Nanobody design against Death-on-curing protein

Target, Death-on-curing protein from Pseudomonadota: MPRDYLTVADVLGMHIVLMQRYGGAGGVRDPGALEAALFRPQTGYYADIIAEAAALLESLAINHPFVDGNKRIAFAAADVFLRINGWCLKRPSMVIHKEMLQLFETGTFDIAHIEPWLREFAMTQE

Starting nanobody: QVQLQESGGGLVQAGGSLRLSCAASERLDGIFAMGWFRQGPGKEREFAAAIFWNSGRTYYADSVKGRFTISRDNDKNTVYLQMNSLKPDDTAVYYCAALKDPLLAYSTNAKDYDYWGQGTQVTVSS

Predicted complex (target, then binder):
């Protein structure tokens, strides 16, 4: 089945709602960085959907396309991307959030660490 | 709170068409998706269709794919359900619903939706 990739419109809509729910300034800081992050998983370079999700997660967090909430949107986008393609993350969101923050704190927030981390708990939906 | 009001229900012959509208009392900026559910006689409330409010991405229950089209007008804070090729089995009360949490994207579970309209009756005669 062909992969269903998130669009700029999808991610903008998610970011608006996330800032209203959790706080933070709205707005895009760097539209080019946003477009680049969303294109990266589509390049054909990544072996499977989990690698694509890891690339998406890393790029949104690192490229810093939004004024605020870049880590939160990065996780939400990767989660939704997996879900719209028939996958889910089988681990409590609070645990995933703490582990993601630890990758940042230890300087290991890169695809080489994110991909195997996601692979631990990503699974196909029924 | 957001108040939802359905309209456009009524009596229609099998094979006919009907268009439902759902107007919101205020801007839907904090809403991630809008959906339609229906409850037939003696049945549980079931998912029919949903649309991501900002991006316009849609998804449908298998029972209505190809016959129903969900759409929205952001400026009018209104979501629509165009129902074609109607069958007696489509007879139900149709409910408009709003979903706030992007992490519940693609949900077909009524319990995940935060705001509900009062419903509008659709009756399809043979």
């Amino acid at each position: 089945m062909p992969r269903d990739y998130l669009t700029v419109a999808d991610v903008l809509g998610m970011h608006i709602v996330l800032m209203q729910r959790y706080g933070g300034a709205g707005g895009v800081r760097d539209p080019g960085a946003l477009e680049a992050a969303l294109f990266r998983p589509q390049t054909g370079y990544y072996a499977d959907i989990i690698a694509e999700a890891a690339a998406l997660l890393e790029s949104l967090a690192i490229n810093h396309p939004f004024v605020d909430g870049n880590k939160r949107i990065a996780f939400a986008a990767a989660d939704v991307f997996l879900r719209i393609n028939g996958w889910c993350l089988k681990r409590p969101s609070m645990v995933i959030h703490k582990e993601m923050l630890q990758l940042f704190e230890t300087g290991t927030f890169d695809i080489a660490h994110i991909e195997p981390w996601l692979r631990e708990f990503a699974m196909t939906q029924e | 709170q957001v108040q939802l009001q359905e309209s456009g229900g009524g009596l229609v012959q099998a094979g006919g068409s009907l268009r439902l509208s759902c107007a919101a009392s205020e801007r839907l900026d904090g809403i991630f998706a809008m959906g339609w559910f229906r409850q037939g006689p003696g049945k549980e409330r079931e998912f029919a269709a949903a649309i991501f409010w900002n991006s316009g991405r849609t998804y449908y229950a298998d029972s209505v794919k190809g016959r129903f089209t969900i759409s929205r007008d952001n400026d009018k804070n209104t979501v629509y359900l165009q129902m074609n090729s109607l069958k007696p089995d489509d007879t139900a009360v149709y409910y408009c619903a709003a979903l706030k949490d992007p992490l519940l994207a693609y949900s077909t579970n009524a319990k995940d939706y935060d705001y509900w309209g009062q419903g509008t009756q659709v009756t399809v005669s043979s």

The target site is mostly helical. It includes a stretch from A9 to Y22, another from F75 to I84, and loop residues D4 to T7. The nanobody meets it with all three CDR loops. Residues are numbered sequentially along each chain, not by an antibody scheme. Every structure and binding effect here is computed rather than measured. Each step edits the baseline, the best design so far, which at first is the starting nanobody.

Step 1. What does D29Y/F32P do in the binder's CDR1? Prediction: The variant is less likely to bind, by the model. D29 only grazes target V17 and Q20, while F32 rests on M14 and V17. The variant cannot be placed reliably. Losing an aromatic ring from a nonpolar patch may matter, but the two edits cannot be separated.

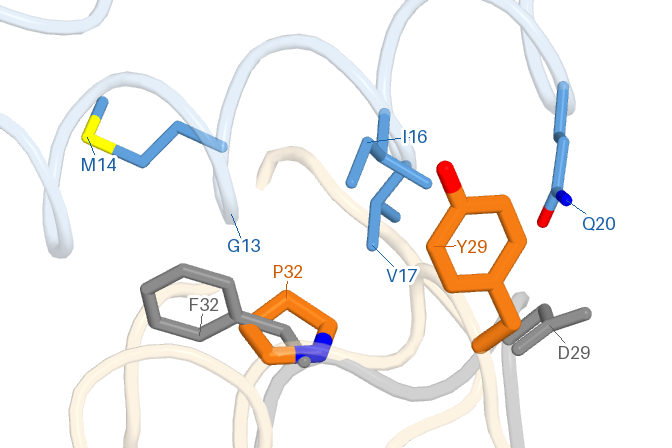
D29Y/F32P, laid onto the earlier design's pose near target M14, V17 and Q20, with old side chains gray, new ones orange and target residues blue. Dashes in these pictures mark polar contacts in a single prediction; only those that persist from model to model count as bonds in the text.

Step 2. How does R57N in CDR2 fare? Prediction: By the model, binding becomes less likely. Binder R57 forms salt bridges with target D4 and D10 and hydrogen-bonds to the Y5 backbone. With asparagine, no dependable pose emerges. A short, neutral side chain presumably cannot span this acidic patch.

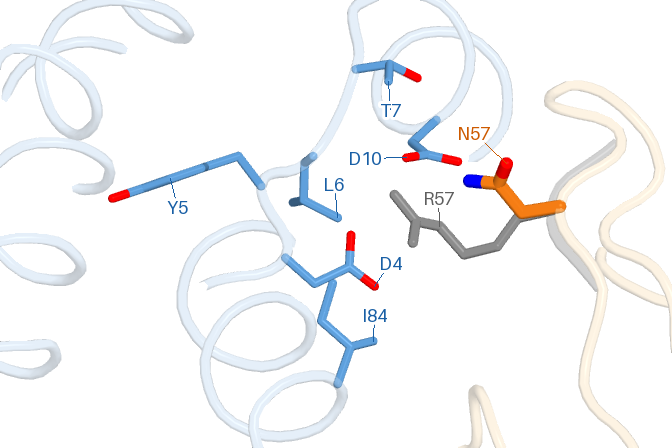
R57N, laid onto the earlier design's pose near target D4, Y5 and D10.

Step 3. What follows from D101Y in CDR3? Prediction: The model makes this design less likely to bind. Binder D101 lies against target R21 and forms a salt bridge with it. The tyrosine variant's position is uncertain, and removing the negative charge beside R21 is a plausible cause.

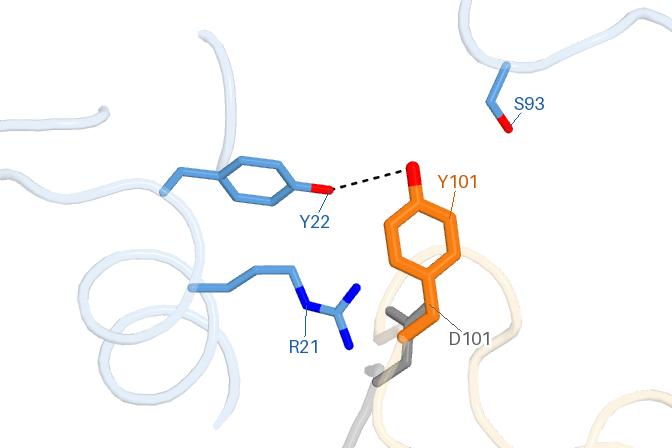
D101Y with target R21, Y22 and S93.

Step 4. What about D29Q/F32Y in CDR1? Prediction: This pair is less likely to bind, according to the model. The edits remove a charge near target Q20 and add a hydroxyl to the ring that sits on M14 and V17. The model settles on no arrangement, and either edit could be responsible.

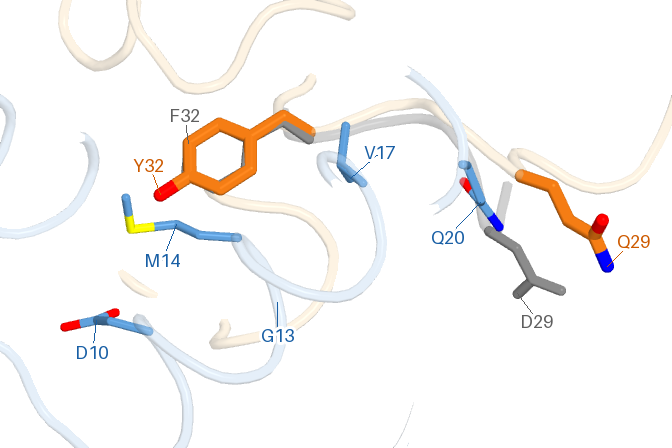
D29Q/F32Y with target M14, V17 and Q20.

Step 5. What is the effect of K100E in CDR3? Prediction: The design is far more likely to bind, by the model. Binder K100 holds a positive charge close to target R21, also positive. E100 forms a salt bridge with that arginine, so the gain probably comes from turning repulsion into attraction. The K100E design becomes the baseline.

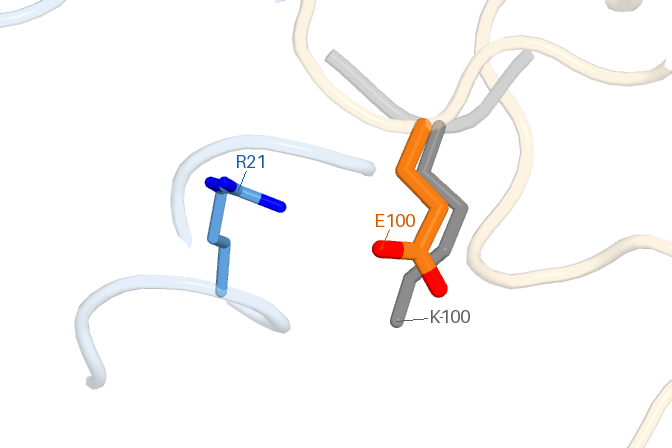
K100E with target R21.

Step 6. How does Y106R in CDR3 compare? Prediction: Modelled binding is much less likely. Binder Y106 lies against target R83 and I84, whereas R106 makes only a hydrogen bond to the I84 backbone. Elsewhere, binder F32 leaves G13, R57 stops packing on D10, and A105 loses its backbone hydrogen bond to R83. A positive side chain seems a poor match for an arginine and an isoleucine.

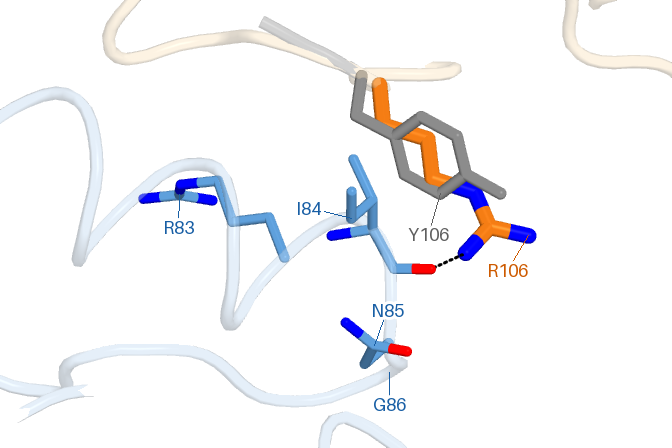
Y106R with target R83 and I84.

Step 7. What happens with R57K? Prediction: The variant is far less likely to bind, by the model. Lysine keeps the charge that faces target D4 and D10, yet the pose becomes unreliable. Taken with step 2, this suggests a need for arginine's long reach and forked tip, which can engage both acids and the Y5 backbone.

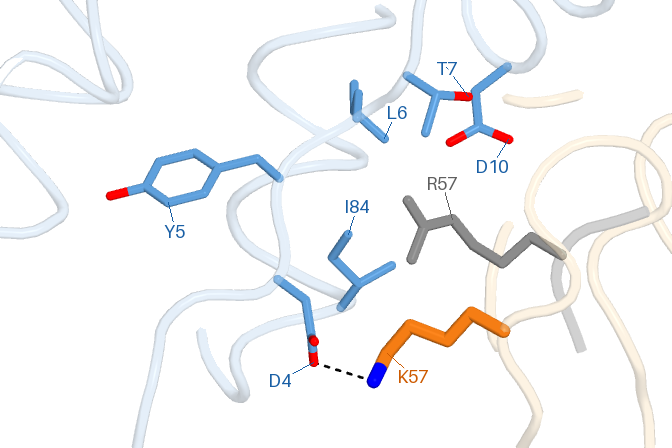
R57K with target D4, Y5 and D10.

Step 8. Where does Y106L/K111E in CDR3 lead? Prediction: By the model, this design is much more likely to bind. L106 only brushes target V80, R83 and I84, less contact than tyrosine makes, and position 111 has no stable contact before or after. Other parts of the interface shift. Binder F52 gains V80, R57 gains I84, and N54 hydrogen-bonds to the G13 backbone. Meanwhile F32 leaves G13 and V17, and L103 loses its backbone hydrogen bond to R83. The smaller leucine may let CDR2 settle differently, but neither edit can be credited alone. Both join K100E in the baseline.

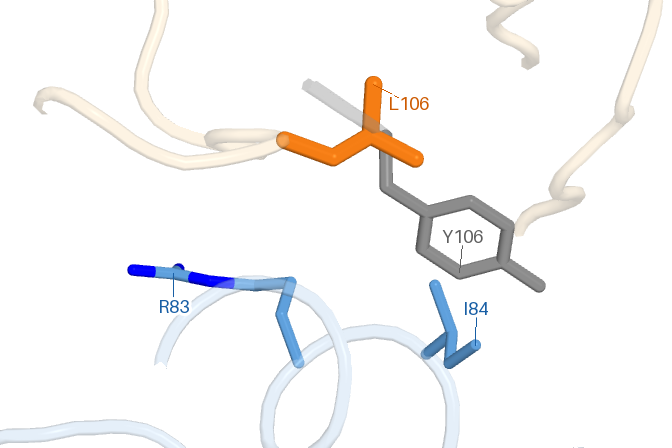
Y106L with target R83 and I84.

Step 9. What does L106R do? Prediction: Binding is far less likely in the model. The light contact of leucine with target V80, R83 and I84 gives way to a complex too uncertain to read. As in step 6, placing a positive charge near R83 may be the problem.

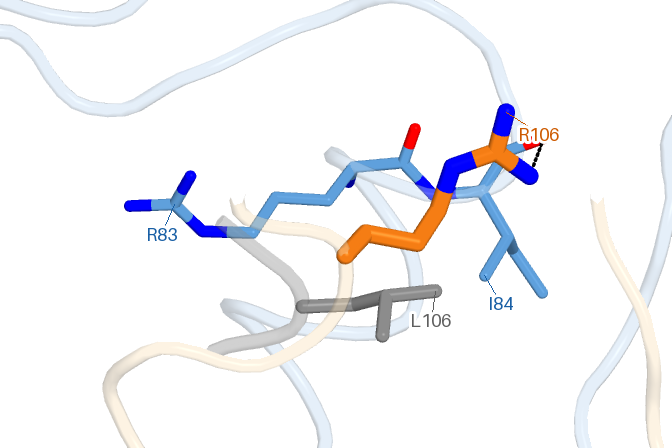
L106R with target R83 and I84.

Step 10. How does F32Y fare by itself? Prediction: The model finds it much less likely to bind. Binder F32 now sits on target M14 and V80, and the tyrosine variant has no trustworthy pose. The only addition is a hydroxyl, which may be too polar or take too much room between these hydrophobic residues.

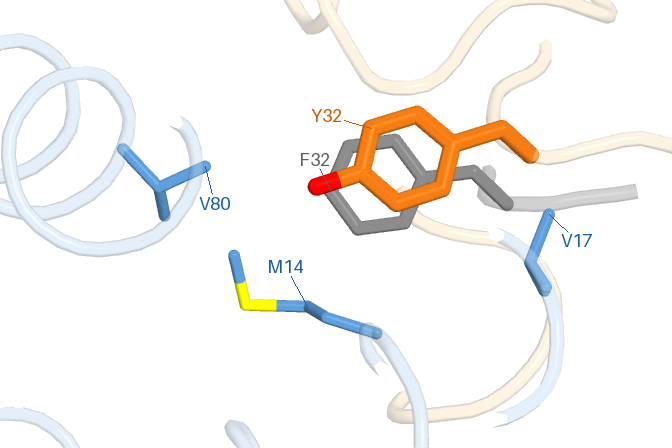
F32Y with target M14, V17 and V80.

Step 11. What comes of F32M/D101M? Prediction: This variant is far less likely to bind, by the model. In the baseline, F32 touches target M14 and V80, while D101 pairs with R21 and hydrogen-bonds to Y22. Methionine supplies neither a ring nor a charge, and the variant's placement is unresolved. The share of each edit is unknown.

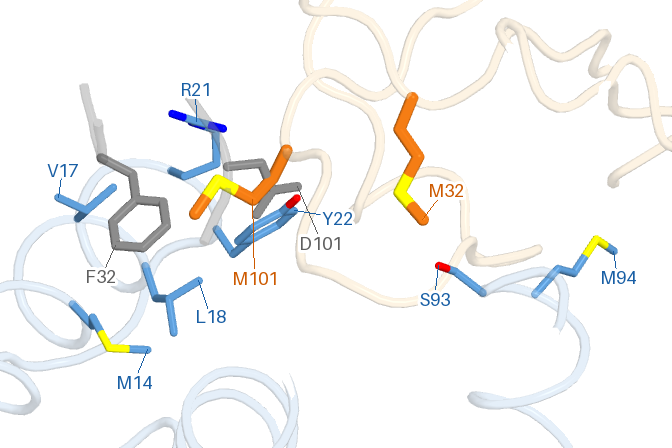
F32M/D101M with target M14, V17, R21 and Y22.

Step 12. What is the effect of Y59F in CDR2? Prediction: By the model, the design is much less likely to bind. Both rings rest on target I84, and the only contact lost is between binder R57 and I84. That hardly explains so large a drop, though the result suggests the hydroxyl matters.

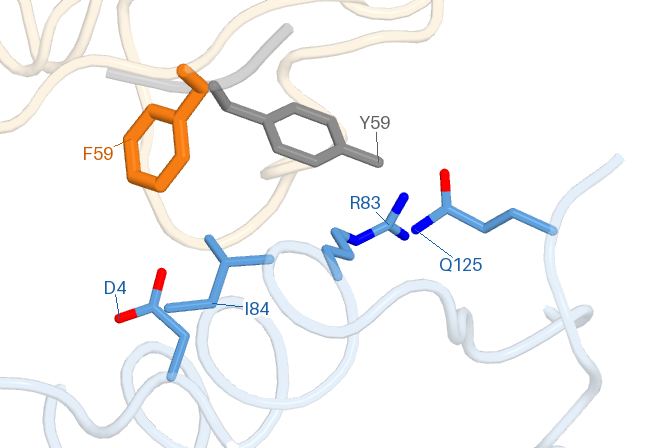
Y59F with target D4, R83 and I84.

Step 13. How does L104I in CDR3 turn out? Prediction: The modelled chance of binding falls sharply. Leucine and isoleucine both just skim target S93, while binder Y59 loses its contact with I84. Branching nearer the backbone might reshape the loop, but the contacts leave the result largely unexplained.

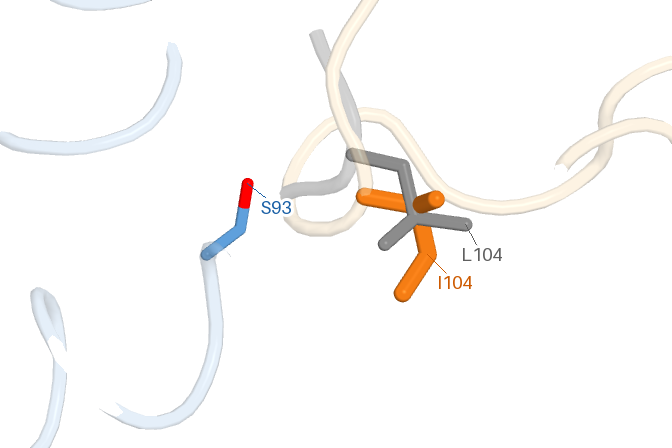
L104I with target S93.

Step 14. What about F32W? Prediction: It is far less likely to bind, according to the model. W32 keeps target M14 but loses V80, and binder L103 comes away from target R72. Together with F32Y, this suggests that the space suits nothing larger than phenylalanine.

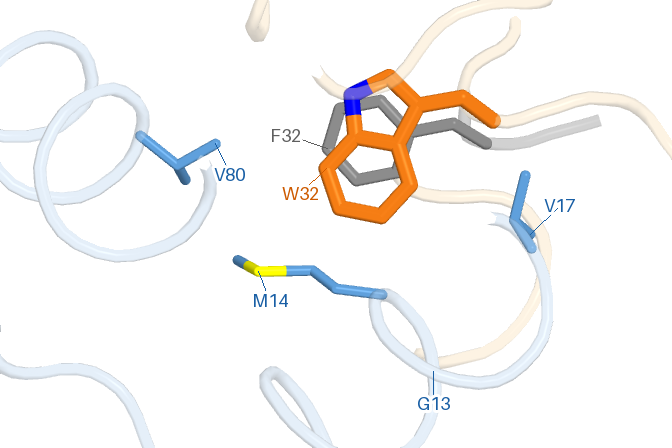
F32W with target M14, V17 and V80.

Step 15. What does Y59D/P102I do across CDR2 and CDR3? Prediction: The model rates binding as much less likely. Binder Y59 rests on target I84, and P102 on M14, V17 and L18. No clear binding position is found for the variant. An acid near target D4 or the loss of proline's rigidity could each contribute.

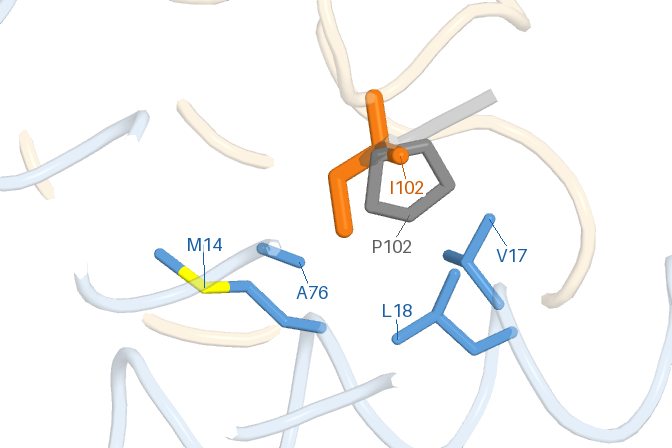
P102I with target M14, V17 and L18.

Step 16. What follows from F52W in CDR2? Prediction: The design is more likely to bind, by the model. Binder F52 contacts target D10 and V80, and W52 keeps both while reaching L6 and I84. Binder L106 also settles onto I84, although R57 and Y59 leave it and L103 leaves R72. The larger ring probably covers this mostly hydrophobic surface more fully. F52W joins the baseline.

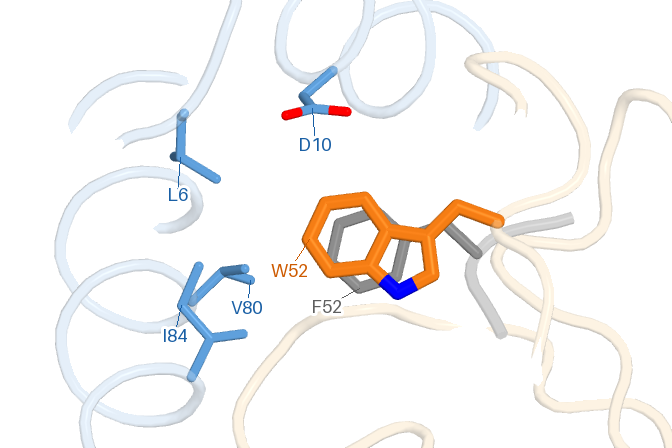
F52W with target L6, D10, V80 and I84.

The best design overall carries F52W/K100E/Y106L/K111E. By the model, it is far more likely to bind than the starting nanobody, and its interface is predicted with confidence.

Final nanobody: QVQLQESGGGLVQAGGSLRLSCAASERLDGIFAMGWFRQGPGKEREFAAAIWWNSGRTYYADSVKGRFTISRDNDKNTVYLQMNSLKPDDTAVYYCAALEDPLLALSTNAEDYDYWGQGTQVTVSS

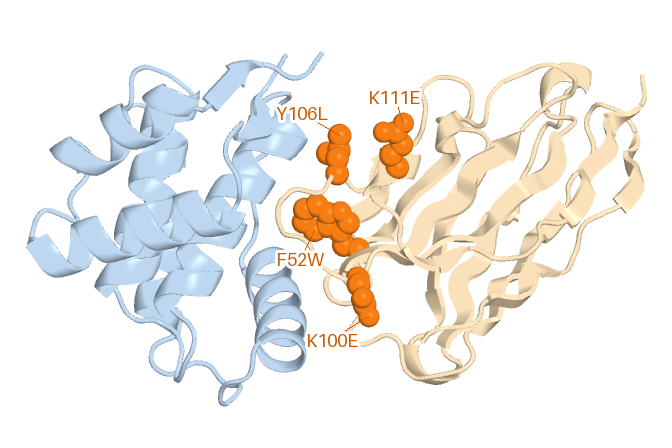
The final complex, with the target pale blue, the binder pale orange and side chains that differ from the start as orange spheres.

The predictions favor a binder that matches the target's charges at two places. Target R21 wants acidic partners, binder E100 and D101, with D101 also hydrogen-bonding to Y22. Target D4 and D10 want arginine at binder position 57, supported in the final model by hydrogen bonds from S55 to D10 and from Y59 to D4.

The remaining predicted interface rests largely on nonpolar side chains of the right size. Binder W52 covers target L6, V80 and I84, and F32 sits on M14. Binder P102 meets L18, L103 lies against L18, Y22, F75 and A76, and L104 and L106 flank R83. Leucine at 106 is favored only as tested, together with E111.

The predictions argue against lysine at binder position 100, arginine at 106, tyrosine at 101, asparagine or lysine at 57, and rings larger than phenylalanine at 32. They also disfavor Y59F and L104I, so even a close chemical substitute can carry a large predicted cost on this target.